The surface covered by this nanobody combined a strand near the target's N-terminus, nearby loops and a helical face where leucines lay among charged side chains. The target was a type II toxin-antitoxin system RelE family toxin from Promicromonospora.

Target sequence: MSKRYSIAYRSSALRDLDKLRKSDQRAADKVKAAIDKLADEPRPWGSTKLSGHSEYRIAVNDHRVIYEISDAEVTVTVVKIGNRRDVYRGW

Starting nanobody: QVQLVESGGGLVQAGGSLRLSCAASGITWIFDAMGWYRQAPGKERELVAGISLRDGSTYYADSVKGRFTISRDNAKNTVYLQMNSLKPEDTAVYYCAAGSGSGSRYGYWGQGTQVTVSS

This is the structural model for those sequences.
Amino acid sequence: MSKRYSIAYRSSALRDLDKLRKSDQRAADKVKAAIDKLADEPRPWGSTKLSGHSEYRIAVNDHRVIYEISDAEVTVTVVKIGNRRDVYRGW
Amino acid sequence: QVQLVESGGGLVQAGGSLRLSCAASGITWIFDAMGWYRQAPGKERELVAGISLRDGSTYYADSVKGRFTISRDNAKNTVYLQMNSLKPEDTAVYYCAAGSGSGSRYGYWGQGTQVTVSS
């Protein structure tokens, strides 16, 4: 079988996703589905390595997912989830 | 936050039975699968049984098929491993695991519970 990455969340990112689910379950489901696909391909078409950072970004409609990749640990770690206007605040 | 806590391990004679429990707490709606791994001294950790939290489908390693049963209780966020007809070869630390997405790689793990089967 092809190599698959584990998906982990930083505590704050998990809270971001849980908060989104409470306000817009359909959006949260789409975001989760996109995150889960990173297990099969952590650098999908349309992902962006953020300039000046070690993190990557994918877009899901109006939301952004910031994540890290560890090829050595075969793990994707979700760092932050937010609306495109707000996700970079404090980042 | 997410926490997985195993219980139910112990010492049992060959031919006996044990029931392991794994309680999940925190933001658990993200999990699509839970399962049990085991690791005996000097051996690699192996997947013993798994269950999909979406459709209830199950997986068993050949070495335990017919003797072990994985089940779930959604009301308590708990997964069980019923272990029957235990053999000394089943002696190991048993770990509960949970993951988001498909496949056998799990991102969340418990601390493990010892199962010892004496002859």
């Amino acid at each position: 079988m092809s190599k698959r990455y584990s998906i982990a969340y930083r505590s704050s990112a998990l809270r971001d996703l849980d908060k989104l689910r409470k306000s817009d379950q359909r959006a949260a489901d789409k975001v989760k589905a996109a995150i889960d696909k990173l297990a099969d391909e952590p650098r999908p078409w349309g992902s962006t390595k953020l300039s000046g950072h070690s993190e990557y970004r994918i877009a899901v409609n109006d939301h952004r997912v910031i994540y890290e990749i560890s090829d050595a640990e075969v793990t994707v770690t979700v760092v932050k989830i937010g609306n495109r206007r707000d996700v970079y605040r404090g980042w | 936050q997410v926490q997985l806590v195993e219980s139910g391990g112990g010492l049992v004679q060959a031919g006996g039975s044990l029931r392991l429990s794994c309680a999940a707490s925190g933001i658990t709606w993200i999990f699509d699968a839970m399962g049990w791994y085991r690791q005996a001294p000097g051996k690699e950790r192996e997947l013993v049984a798994g269950i999909s939290l979406r459709d209830g489908s199950t997986y068993y390693a050949d070495s335990v098929k017919g003797r072990f049963t994985i089940s779930r209780d959604n009301a308590k966020n708990t997964v069980y491993l019923q272990m029957n007809s235990l053999k000394p070869e089943d002696t190991a630390v048993y770990y509960c695991a949970a993951g988001s997405g498909s496949g056998s790689r799990y991102g969340y793990w418990g601390q493990g519970t010892q199962v010892t089967v004496s002859s």

Residues are numbered sequentially along each chain, not by an antibody scheme. Every structure and outcome here reflects a computed picture of the interface, and none was measured in a laboratory.

At the start, the binder's CDR1 lay against the helical face, with Trp29 touching target Leu17, Arg21 and Lys32 and hydrogen bonding to Asp18. CDR3 reached from target Lys32 and Asp36 across to Arg4 and Tyr5.

The first trial, Ser100His in CDR3, scored far below the starting design. The serine had hydrogen bonded to target Lys32 and Asp36, whereas the variant could not be placed with confidence. An imidazole ring may have been too bulky there.

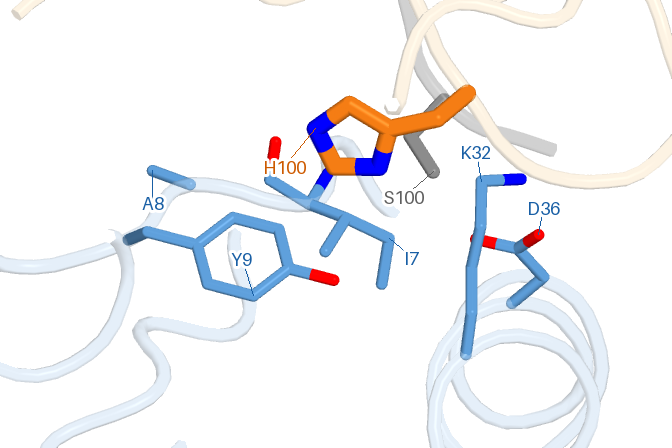
Ser100His near target Lys32 and Asp36, with the old side chain in gray, the new one in orange and target residues in blue. Here and below, any dashes link polar atoms that lie close in one sampled model; some don't hold up in repeat predictions, and the text doesn't count them.

Ser100Gly, in the second trial, was predicted to be deleterious. Removing the side chain also left the binding geometry uncertain, suggesting that smallness was not enough and that serine's hydroxyl or its effect on loop shape mattered.

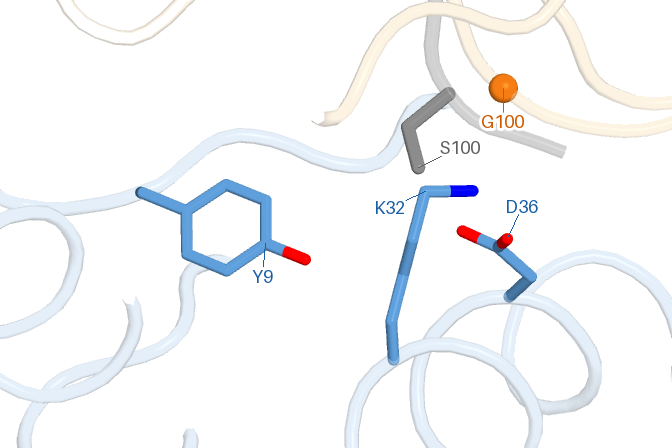
Ser100Gly beside target Tyr9, Lys32 and Asp36.

The third trial made Arg105Tyr in CDR3, which was predicted to be neutral. Arginine had hydrogen bonded to the backbone of target Arg4 and rested against Arg4, Tyr5 and Val74. Tyrosine kept only contact with Arg4, so the other interactions apparently counted for little at this stage.

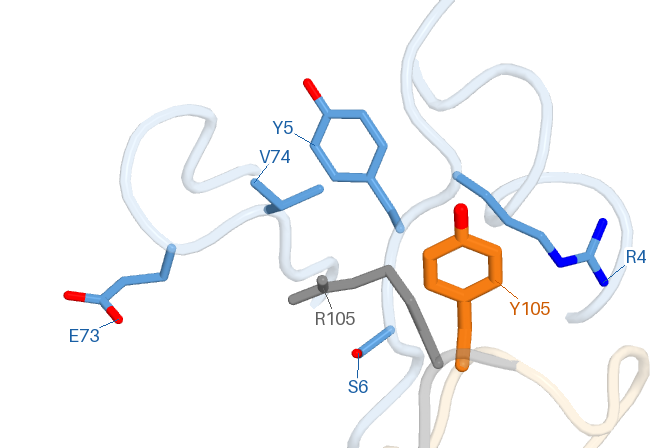
Arg105Tyr with target Arg4, Tyr5 and Val74.

In the fourth trial, Ile30Phe in CDR1 scored about level with the start. Both residues lay against target Tyr9 and Leu14, while a backbone hydrogen bond to Lys32 gave way to packing against it. The patch seemed to accept a larger hydrophobic group without rewarding it, and isoleucine stayed.

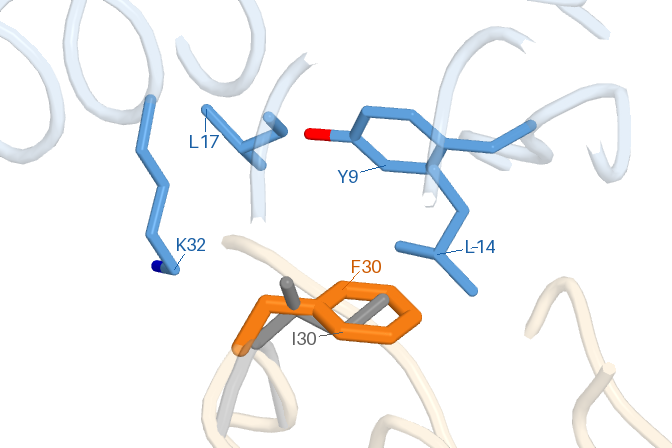
Ile30Phe among target Tyr9, Leu14, Leu17 and Lys32.

The fifth trial paired Ile27Tyr in CDR1 with Arg105Leu and scored below the start. Ile27 had nestled against target Leu14, Arg15 and Asp18, while Arg105 met the N-terminal loop. No reliable complex emerged, and the two effects could not be separated.

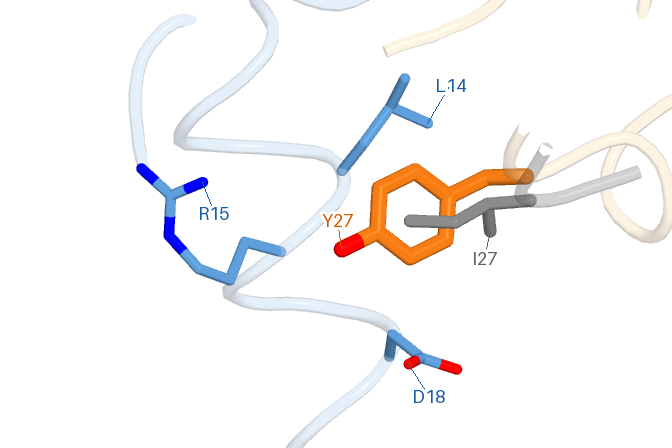
Ile27Tyr beside target Leu14, Arg15 and Asp18.

Ile30Phe returned with Tyr106Arg in the sixth trial, a combination predicted to be deleterious. Tyr106, in CDR3, had only grazed target Ser6, yet the variant's placement became uncertain. Since Ile30Phe alone had been neutral, the cause was probably the arginine or its pairing with phenylalanine.

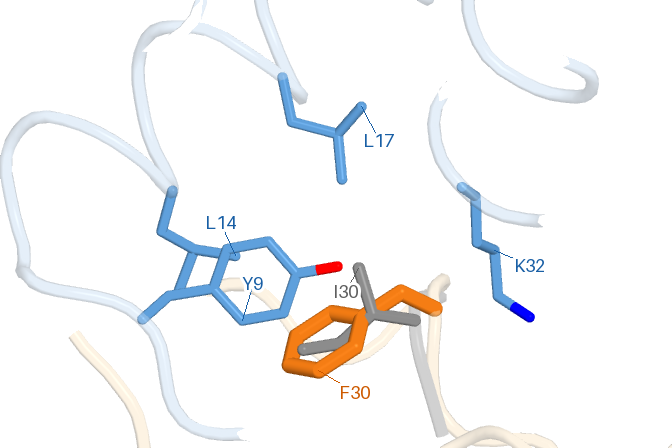
Ile30Phe with target Tyr9, Leu14 and Lys32.

With Ser100Asn, the seventh trial scored below the starting design. An amide can donate and accept hydrogen bonds, but no dependable arrangement replaced serine's links to target Lys32 and Asp36. Polarity alone seemed insufficient.

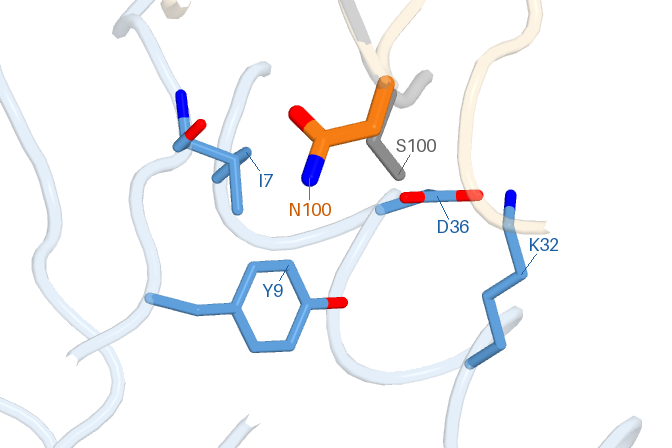
Ser100Asn near target Ile7, Lys32 and Asp36.

The eighth trial, Gly99Lys in CDR3, was predicted to be beneficial and became the best design so far. Neither residue made steady contact with the target. Further along the loop, hydrogen bonds from Ser102 and Arg105 to target Arg4 disappeared, while the Gly103 backbone bonded to Arg4 and Arg105 paired backbone to backbone with target Tyr5. Replacing a flexible glycine may have helped indirectly by reshaping the loop.

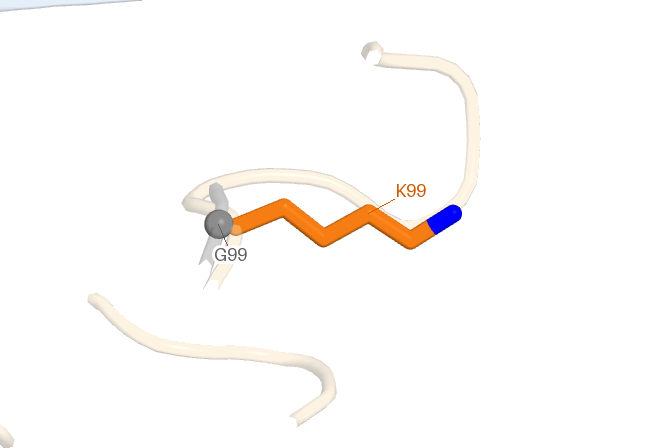
Gly99Lys, with no target residue close enough to be drawn.

On that background, the ninth trial combined Gly101Ser and Gly103Pro and scored far below the best design so far. Gly101 had brushed target Asp36, and Gly103 had supplied the backbone bond to Arg4. The variant had no trustworthy placement, perhaps because the loop needed backbone angles that glycine reaches most easily.

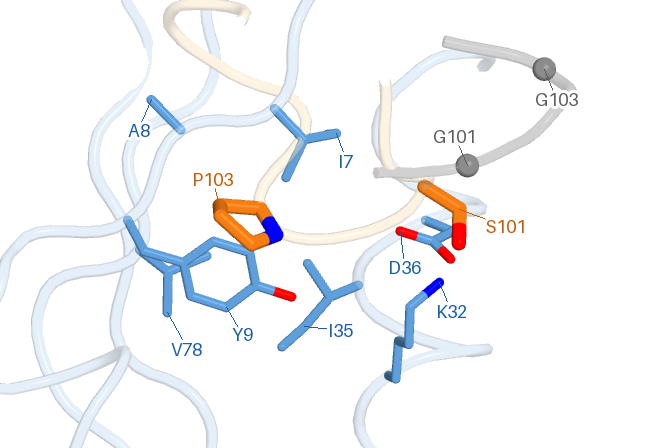
Gly101Ser and Gly103Pro laid onto the earlier design's pose, near target Ile7, Lys32 and Asp36.

A deleterious effect was predicted for Ser104Asn, the tenth trial. This CDR3 serine had lightly touched target Tyr5, Ile7 and Ala39. Asparagine leaned on Arg4 instead, while binder Arg105 lost its packing on Arg4 and Tyr5 and its backbone bond to Tyr5. The new contact seemingly cost more than it supplied.

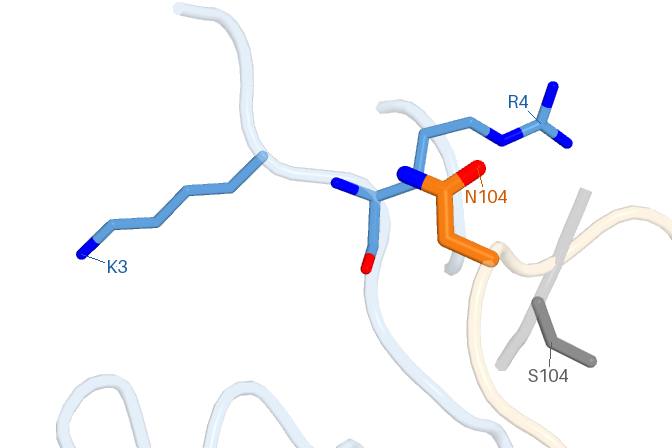
Ser104Asn near target Lys3 and Arg4, with the old binder laid onto the new pose.

The eleventh trial, Ser100Gln with Ser104Arg, scored far below the best design so far. Ser100 had been lying against target Ile7, bonding to Asp36 and reaching Lys32 through its backbone, while Ser104 made only glancing contacts. Longer side chains may have crowded the loop, though the predicted complex was too uncertain to show this.

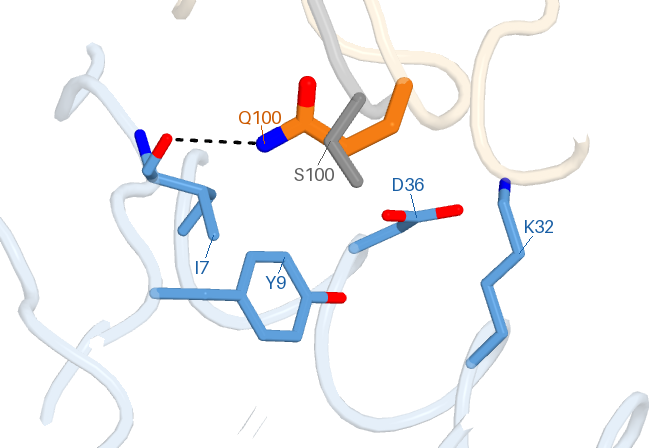
Ser100Gln among target Ile7, Tyr9, Lys32 and Asp36.

Ser104Pro and Gly107His, together in the twelfth trial, scored far above the best design so far, and both were carried forward. Where Gly107 had skimmed target Ser6, histidine hydrogen bonded to the Ile7 backbone and lay against Ala8. Proline shifted position 104's light contacts to Arg4 and Ser6. Binder Arg105 gained a backbone hydrogen bond to Ser6 and a hydrogen bond to Thr75.

In exchange, binder Ile30 lost its contact with Tyr9 and its backbone bond to Lys32, and Ser100 lost its bond to Asp36. A stiffer CDR3 engaging the target's strand could explain the gain, but neither substitution was tested alone.

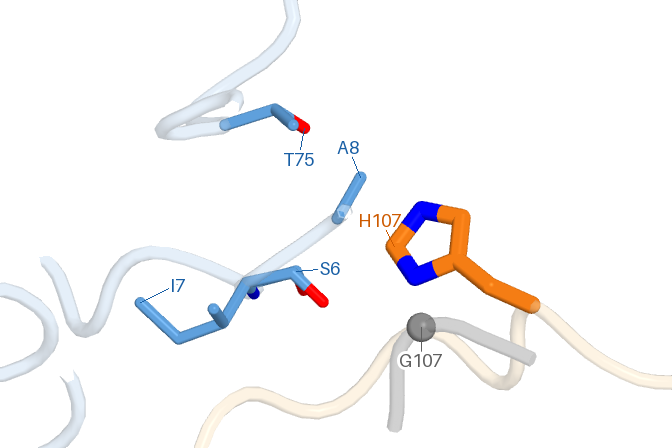
Gly107His beside target Ser6, Ile7, Ala8 and Thr75.

In the thirteenth trial, Ile30Met with Gly101Ser was predicted to be strongly deleterious. Methionine kept isoleucine's contacts with target Leu14 and Lys32. Ser101 packed against Ile7 and bonded to its backbone, as glycine had not, and binder Ile27 and Ser100 also gained contacts. However, Trp29 came away from target Lys32, and binder Asp32 lost its salt bridge to that lysine. Those losses may have outweighed the gains, even with Asp32 now clear of the like-charged target Asp36.

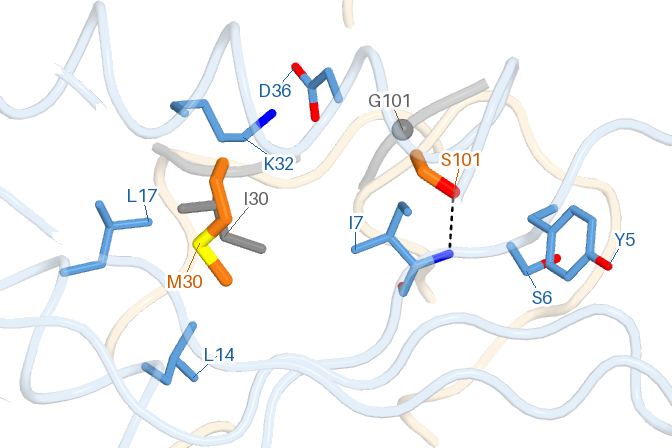
Ile30Met and Gly101Ser with target Ile7, Leu14, Lys32 and Asp36.

The fourteenth trial joined Phe31Leu in CDR1 to Arg54Gly in CDR2 and scored above the best design so far, so both were kept. Position 31 made no lasting target contact before or after. Arg54 had held a positive charge near target Lys32, which glycine removed. Relief of that repulsion was a plausible explanation, although the leucine could also have contributed.

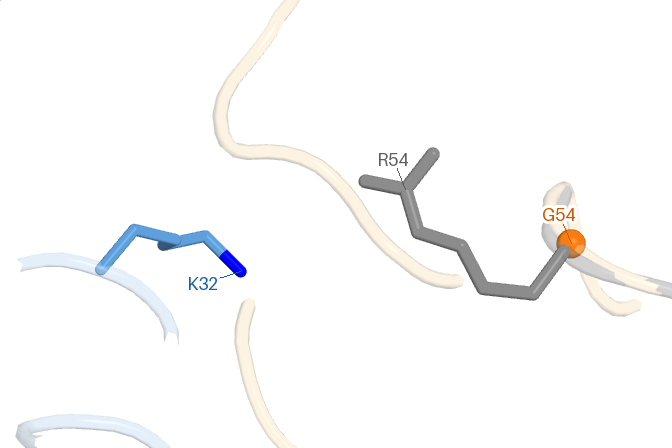
Arg54Gly near target Lys32.

For Ile27Phe with Gly101Arg, the fifteenth trial, the prediction was strongly deleterious. Ile27 had rested on target Leu14 and Asp18, and Gly101 had lain lightly against Ile7 and Asp36. Either larger residue might have disturbed the fit, but the variant's position was too poorly defined to tell.

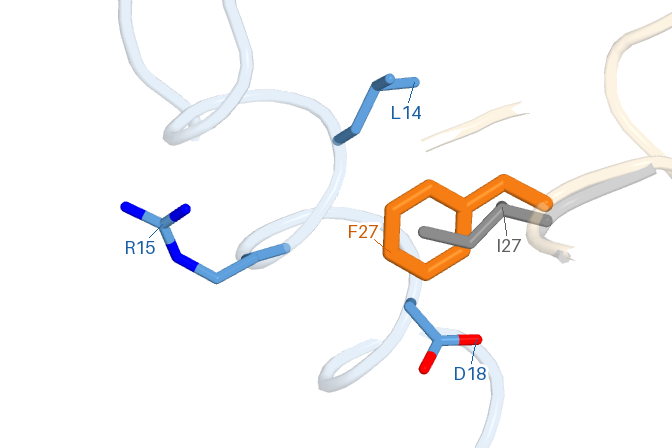
Ile27Phe beside target Leu14, Arg15 and Asp18.

Ser100Arg scored far below the best design so far in the sixteenth trial. By then serine only grazed target Ile7, Tyr9, Lys32 and Asp36, yet replacing it left no convincing complex. Arginine might have paired with Asp36, but it also brought bulk and positive charge near Lys32.

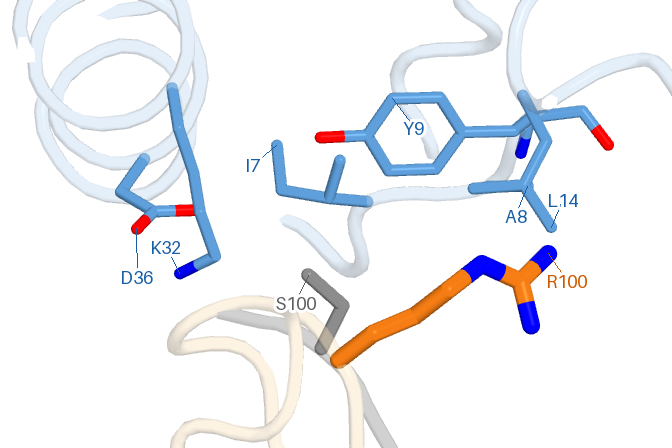
Ser100Arg among target Ile7, Tyr9, Lys32 and Asp36.

The seventeenth trial combined Ser100Asn with Tyr108Phe in CDR3 and was predicted to be strongly deleterious. Asparagine hydrogen bonded to target Tyr9 and Asp36 and packed against Tyr9. Phenylalanine settled on Leu14, which tyrosine had only brushed, and binder Trp29 gained contact with Ala28. These added contacts did not explain the decline, though it echoed the earlier result for Ser100Asn alone.

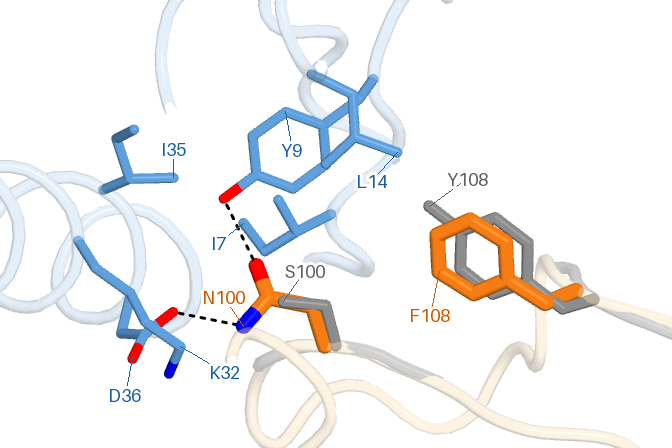
Ser100Asn and Tyr108Phe with target Tyr9, Leu14 and Asp36.

The best design overall came from the fourteenth trial and carried Phe31Leu, Arg54Gly, Gly99Lys, Ser104Pro and Gly107His. It scored far above the start, with a confidently predicted interface.

Final nanobody: QVQLVESGGGLVQAGGSLRLSCAASGITWILDAMGWYRQAPGKERELVAGISLGDGSTYYADSVKGRFTISRDNAKNTVYLQMNSLKPEDTAVYYCAAKSGSGPRYHYWGQGTQVTVSS

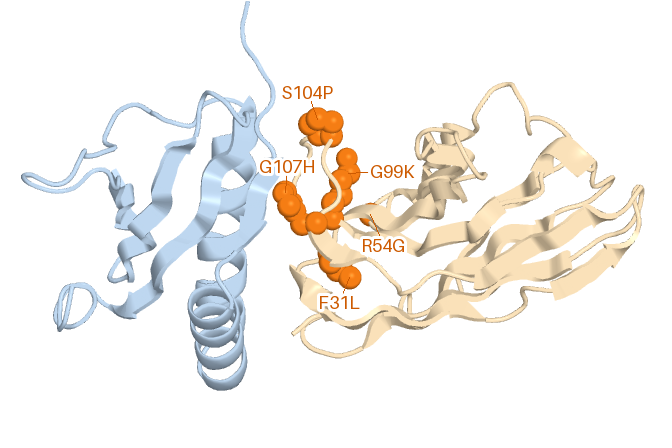
The final complex, with the target in pale blue, the binder in pale orange and side chains that differ from the start as orange spheres.

On this target's helical face, the predictions favored hydrophobic CDR1 side chains: Ile27 and Ile30 against target Leu14, and Trp29 against Leu17, Arg21 and Lys32 with a hydrogen bond to Asp18. Around target Lys32 they favored an acidic partner, binder Asp32, and no positive charge at position 54, although that removal was never tested alone.

Along the strand and its neighbouring loops, they favored polar CDR3 residues able to bond to side chains and exposed backbone. In the final model, Ser102 met target Arg4, His107 bonded to the Ile7 backbone, and Arg105 linked Ser6 and Thr75 while forming a salt bridge with Glu73. Lys99 and Pro104 appeared to suit the loop's shape while making little or no direct contact.

The predictions argued most consistently against replacing Ser100. They also disfavored asparagine at 104 and, less certainly because these came only in pairs, aromatic residues at 27, arginine at 106 and loss of glycine at 101 or 103. Overall they favored a compact CDR3 fitted to the strand, with CDR1 keeping its hold around target Lys32, over simply adding contacts.